Q: What is the target, and where does the binder sit?

A: The target is the BAH domain of Drosophila melanogaster Ash1, a histone-lysine N-methyltransferase. The site is a surface of strands and adjoining loops, met by a helical minibinder of 73 residues.

Q: Here is the target sequence: KVLPTKKHTYETIGAIDYQECDIFRVEHLWKNELGKRFIFGHHFLRPHETFHEPSRRFYPNEVVRVSLYEVVPIELVIGRCWVLDRTTFCKGRPMECNDEDHCYICELRVDKTARFFSKAK

And here is the starting binder: GLSQLAIDILRAEHDRRGWPSDELEFDQLMDLVIALGKQSEDFSAEIQIIIRVQETVDENEGGEISLQELLNQ

In silico complex, binder last:
């Protein structure tokens, strides 16, 4: 399985409340020579940010992987979240994720135009 | 495109890493982004250029770009 359930840290970025924040998978973290910290990783999209068919159904709290990478100063991180495949989610969420607003399901990926879906690996 | 200072840093990092091929895959491009980022925030434009290349490589399974092609962006 390509999408690790606990291998990488997932973070929310941007907004004050979690409903409108970006969901971001952290791939790497470093400090520059001045001690400022940065993260590198990729975004997930919420279903309403894609061009899916109107009849398409998504699970509650479903997100979709996209190959949209970014370097972000760590100060933009507002919290931690969990992105799980459906099997792991159905078996039970981690004890650290007691609030459904911090736990997401990801089964699909989409291209950069947010139109063409395939299975996430 | 890339500034000459960024090009020099990327060539030096490529040489330091001793990678066996001039063809770069996603993880090697990531190492180059980090090398620039560790030097200074002044390279944000150059980092964006490399990230756009990484996204293309990520969407094309097994995709690669040569160091020369990267430096000519």
């Amino acid at each position: 399985k390509v999408l690790p359930t606990k291998k990488h840290t997932y973070e929310t970025i941007g907004a004050i409340d979690y409903q409108e924040c970006d969901i971001f998978r952290v791939e790497h973290l470093w400090k520059n020579e001045l001690g400022k910290r940065f993260i590198f990783g990729h975004h997930f999209l919420r279903p309403h940010e894609t061009f899916h068919e109107p009849s398409r159904r998504f699970y509650p709290n479903e997100v979709v992987r996209v190959s949209l990478y970014e370097v972000v100063p760590i100060e933009l991180v507002i919290g931690r979240c969990w992105v799980l495949d459906r099997t792991t989610f159905c078996k039970g969420r981690p004890m650290e994720c007691n609030d459904e607003d911090h736990c997401y399901i990801c089964e699909l990926r989409v291209d950069k135009t947010a139109r063409f879906f395939s299975k996430a690996k | 495109g890339l500034s000459q200072l960024a090009i020099d840093i990327l060539r030096a990092e490529h040489d330091r890493r001793g990678w066996p091929s001039d063809e770069l895959e996603f993880d090697q491009l990531m190492d180059l982004v980090i090398a620039l980022g560790k030097q200074s925030e002044d390279f944000s434009a150059e980092i964006q250029i490399i990230i756009r290349v990484q996204e293309t490589v990520d969407e094309n399974e097994g995709g690669e770009i040569s160091l020369q092609e990267l430096l000519n962006q």

How do they fit together?

A: Binder helix 2 lies against target H28, W30, F40 and Y69, while helix 3 meets target F40, S67 through E70, and K112. All structures and changes in binding here are computed predictions, with no measurement to confirm them.

Q: Trial 1 makes the binder substitutions Q4E and Q39N. What happens?

A: Predicted affinity is about the same, so the start remains the running best. Position 4, in helix 1, has no steady target contact either way. Loop residue 39 grazes target E33 before, and N32 as well afterward. Elsewhere, one salt bridge forms and another is lost.

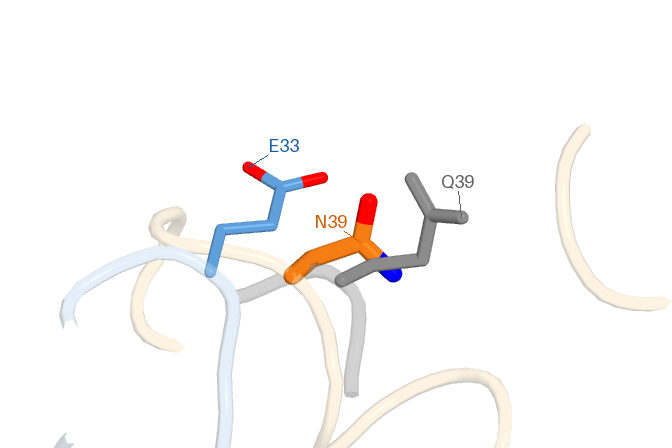
Binder Q39N beside target E33, with the old side chain gray, the new one orange and target residues blue. Here and below, any dashes link polar atoms that lie close in one sampled model; the text follows the consensus of the predictions, so the two can differ.

Q: Trial 2 pairs Q39N with Q54M. How does that fare?

A: Predicted affinity is higher, and both substitutions enter the running best. In helix 3, methionine rests on target F40 as glutamine did, and a nonpolar chain plausibly suits that ring better. Binder G37 and S40 also gain hydrogen bonds to target W30 and E33, respectively. The neutral first trial points toward Q54M, though it is never tested alone.

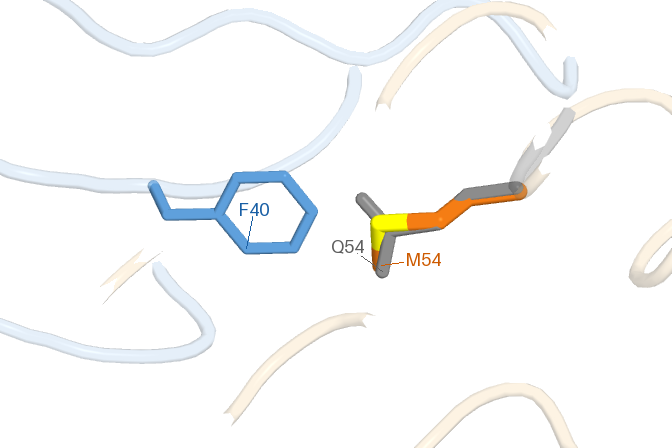
Binder Q54M beside target F40.

Q: What about D15E and M30R in trial 3?

A: They are predicted to be harmless, and the running best stays. Position 15, in helix 1, makes no lasting target contact. In helix 2, arginine keeps methionine's contact with target F40 and adds a hydrogen bond to target H28, without evident benefit.

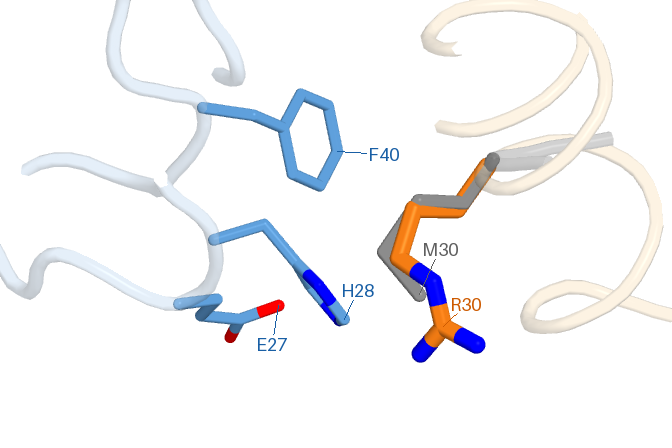
Binder M30R with target E27, H28 and F40.

Q: Trial 4 combines M30R, G63E and L70F. What is the result?

A: Predicted affinity hardly moves, and none is kept. Binder R30 again reaches target H28 and F40. Loop position 63 and helix 4 position 70 have no steady target contact before or after. Elsewhere, binder E55 loses its salt bridge to target K112, while binder E59 gains a hydrogen bond to that lysine's backbone.

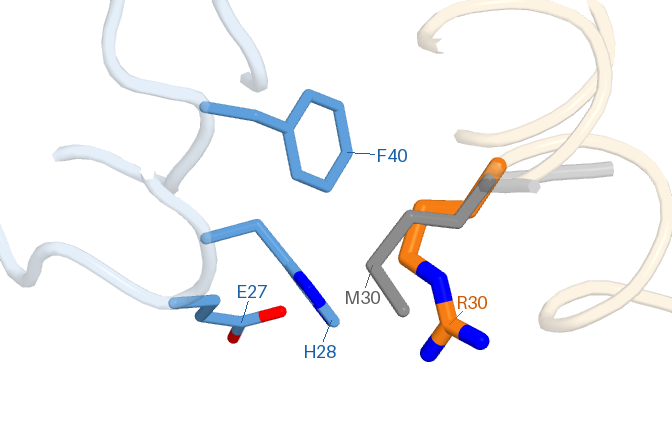
Binder M30R near target E27, H28 and F40.

Q: And trial 5, with G37A and L70F?

A: The pair is predicted to be harmful and is dropped. In helix 2, glycine's backbone hydrogen bond to target W30 gives way to alanine packing against that residue, while binder F70 stays off the interface. Among other shifts, binder F26 leaves target F40. The contacts do not show which substitution is responsible.

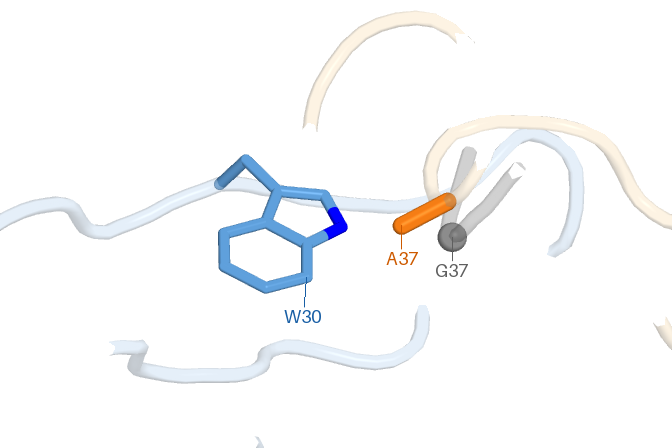
Binder G37A beside target W30.

Q: Trial 6 brings M30R, V33M and G37A together in helix 2. What follows?

A: Predicted affinity is slightly higher, and all three join the running best. Binder V33 only brushed target V71, whereas the longer methionine lies against both V71 and F40. Binder R30 keeps the contact with target F40, and binder A37 again trades a hydrogen bond for packing against target W30. Fuller hydrophobic coverage by M33 is a reasonable explanation, but its effect is not isolated.

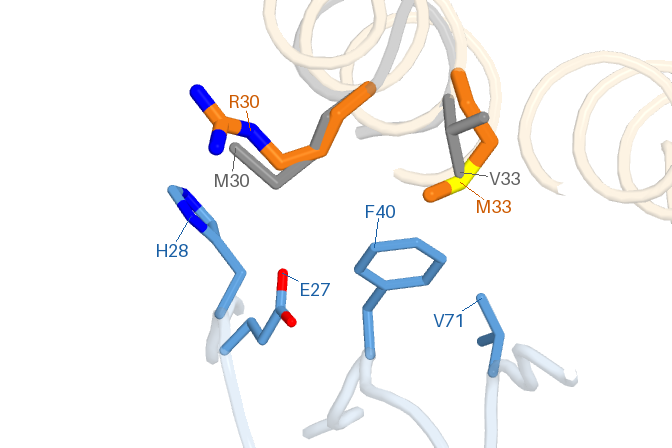
Binder M30R and V33M with target E27, H28, F40 and V71.

Q: What do K38V, S40D and E59D do in trial 7?

A: They leave predicted affinity about level and are not carried forward. Binder V38 preserves lysine's contact with target W30 and its backbone bond to target E33. Binder loop residue D40 gains target L34 and a backbone hydrogen bond to E33, but brings like charges together. In helix 3, D59 gives up target K112 for a hydrogen bond to target S67 and a salt bridge with R109. Gains and costs may cancel.

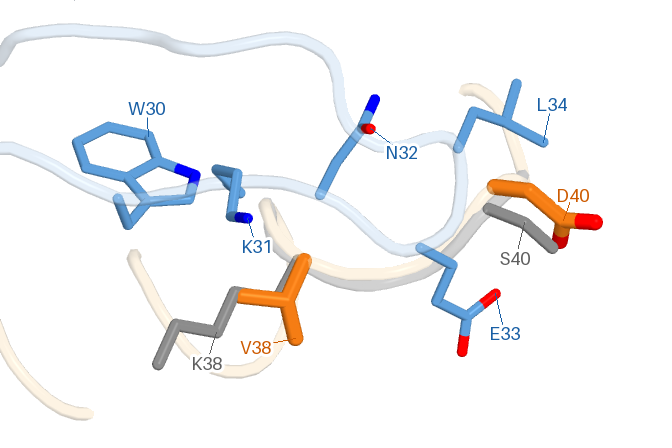
Binder K38V and S40D with target W30, K31, N32, E33 and L34.

Q: Trial 8 introduces I34Y, S40K and M54W. How does it compare?

A: Predicted affinity is far lower, so the running best stands. Previously, binder I34 lay against target H28 and W30, binder M54 against target F40, and binder S40 just reached target E33. The variant cannot be placed reliably, leaving its contacts unknown. Large rings may crowd the interface, but that is only an inference.

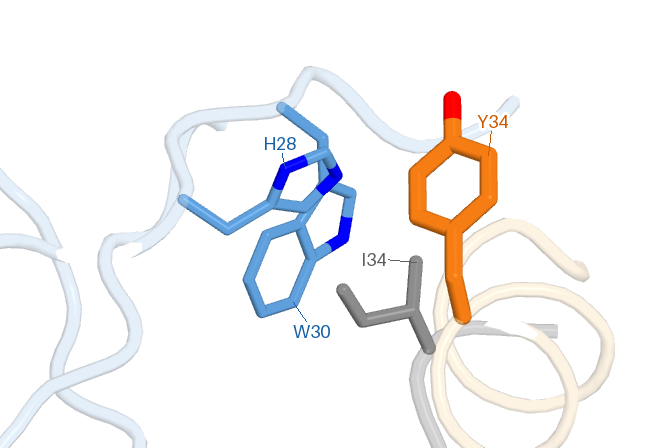
Binder I34Y with target H28 and W30.

Q: What comes of A37G and S40P in trial 9?

A: The pair is predicted to be harmless, but is not adopted. Without alanine's methyl group, binder position 37 only skims target W30 and N32. Proline settles against target E33 and L34, where serine made little contact, so one gain in packing may offset one loss.

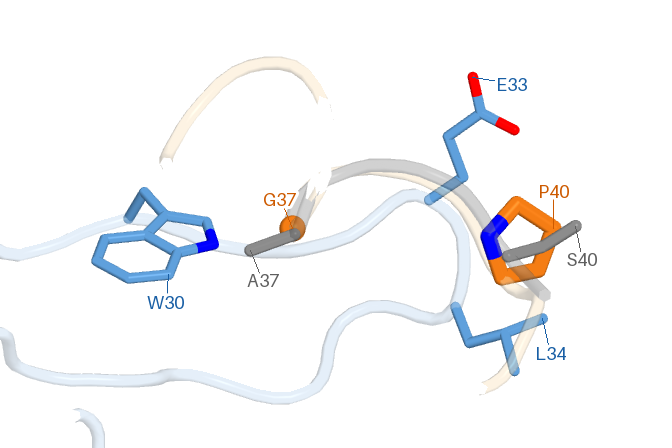
Binder S40P and A37G with target W30, E33 and L34.

Q: Trial 10 makes I51F and M54L in helix 3. What is predicted?

A: Predicted affinity is much lower, and both are discarded. Binder F51 retains isoleucine's contacts with target F40, Y69 and E70 and adds V71. Binder L54, like methionine, touches target F40, but binder F26 loses that ring. The contacts do not readily explain so large a drop; side-chain shape may matter more here than hydrophobicity alone.

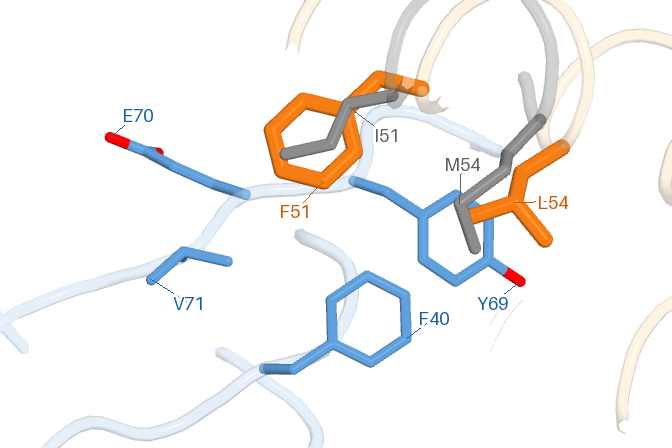
Binder I51F and M54L with target F40, Y69, E70 and V71.

Q: How about T56Y and E59W in trial 11?

A: They are predicted to be slightly helpful, giving a new running best. Binder E59 touched target S67 and K112, bonding to the latter's backbone; tryptophan instead spreads over target R109, V110 and D111. Position 56, also in helix 3, has no steady target contact in either form. The broad indole ring is the likelier contributor, though the two are not separated here.

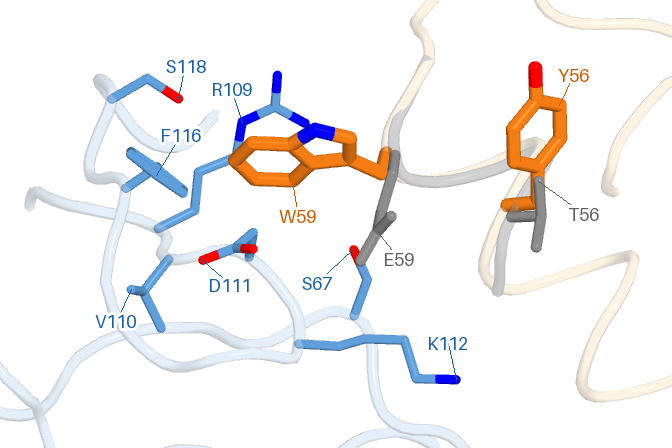
Binder E59W and T56Y with target residues including R109, V110, D111 and K112.

Q: Trial 12 tries F26R and W59D. Where does that lead?

A: Predicted affinity is lower, and neither is retained. In helix 2, F26 lay against target F40 and Y69. Arginine keeps Y69, hydrogen-bonds to it and pairs with target E27, but leaves F40, as does binder I51. Binder D59 exchanges tryptophan's packing for a salt bridge with target R109. The new charge pairs apparently fail to repay the lost nonpolar contact.

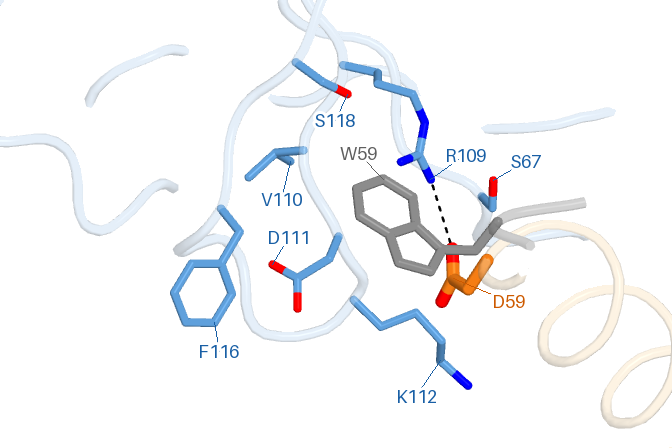
Binder W59D with target residues including R109, V110 and D111.

Q: What happens with R30Q and D58E in trial 13?

A: They are predicted to be very harmful, and the running best is unchanged. Binder R30 rested on target F40, while binder D58, in helix 3, formed salt bridges with target R65 and K121 and hydrogen bonds with S67 and Y69. No trustworthy arrangement emerges for the variant. Glutamate's extra carbon might disrupt that network, although R30Q could contribute.

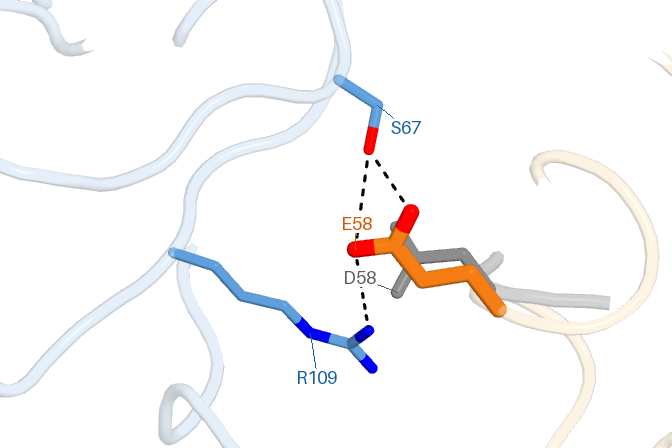
Binder D58E with target S67 and R109, the old binder laid onto the new pose.

Q: And S40N with D58W in trial 14?

A: Predicted affinity is far lower, so these are dropped too. Binder W58 lies against target R65, S67, Y69 and R109 and still hydrogen-bonds to Y69, but loses the salt bridges and the bond to S67. Binder N40 keeps target L34 and the backbone bond to target E33, while losing serine's other contacts with E33. Losing a compact acid among basic residues is a plausible cause.

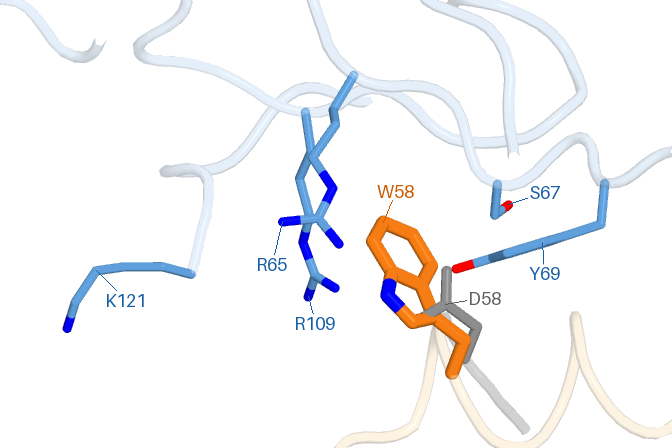
Binder D58W with target R65, S67, Y69, R109 and K121.

Q: Trial 15 combines S40Q and W59D. How does it fare?

A: Predicted affinity is essentially unchanged, and the running best stays. Binder Q40 keeps the same contacts as N40 did, and binder D59 replaces tryptophan's packing with a hydrogen bond to target S67 and a salt bridge to R109. This tolerance suggests that F26R drives the loss in trial 12, and D58W the loss in trial 14.

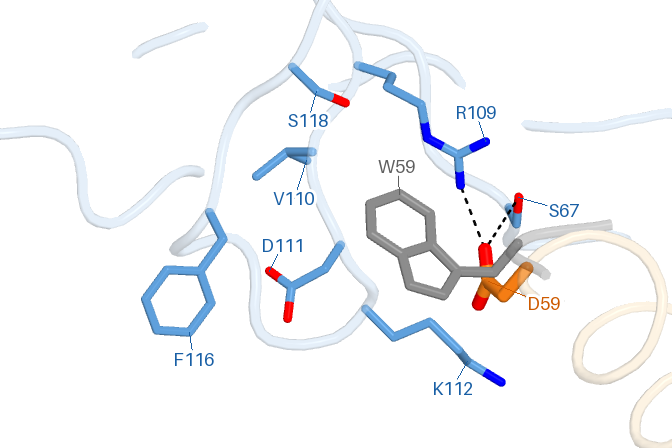
Binder W59D with target residues including S67, R109, V110 and D111.

Q: Which design is best overall?

A: The design from trial 11, carrying M30R, V33M, G37A, Q39N, Q54M, T56Y and E59W. Its predicted affinity is far higher than the start's, and its interface is modelled with confidence. Its sequence is: GLSQLAIDILRAEHDRRGWPSDELEFDQLRDLMIALAKNSEDFSAEIQIIIRVMEYVDWNEGGEISLQELLNQ

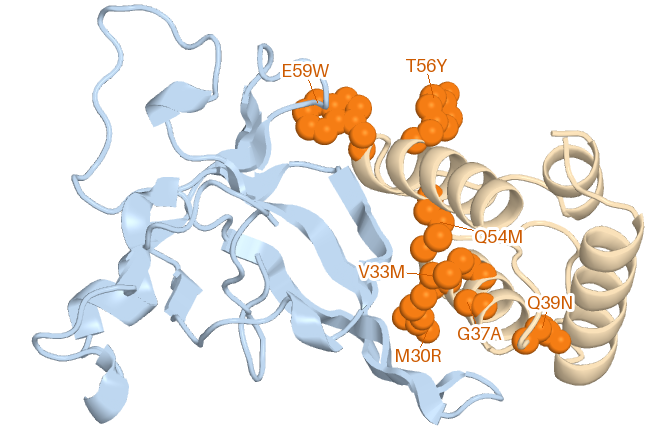
The final complex, with the target pale blue, the binder pale orange and side chains that differ from the start as orange spheres.

Q: What does this target want from a binder?

A: The predictions favor well-fitted nonpolar packing around target F40, Y69 and V71, supplied by aromatic F26, branched I51 and flexible M33 and M54 on the binder. Binder I34 extends this surface to target H28 and W30. Alongside it, they favor a short acid at binder position 58, facing target R65, K121, S67 and Y69. Binder E55 and E61 also pair with target K112 and R109, respectively, though neither is varied.

There is more freedom at binder position 30, which takes methionine or arginine, at 40, which accepts several side chains, and at 59, where tryptophan packing and an aspartate salt bridge fare similarly. Because substitutions come in groups, individual effects remain inferences. With that caution, the predictions favor avoiding bulky rings at binder positions 34, 51 and 54, leucine at 54, a charge at 26, and larger replacements for D58.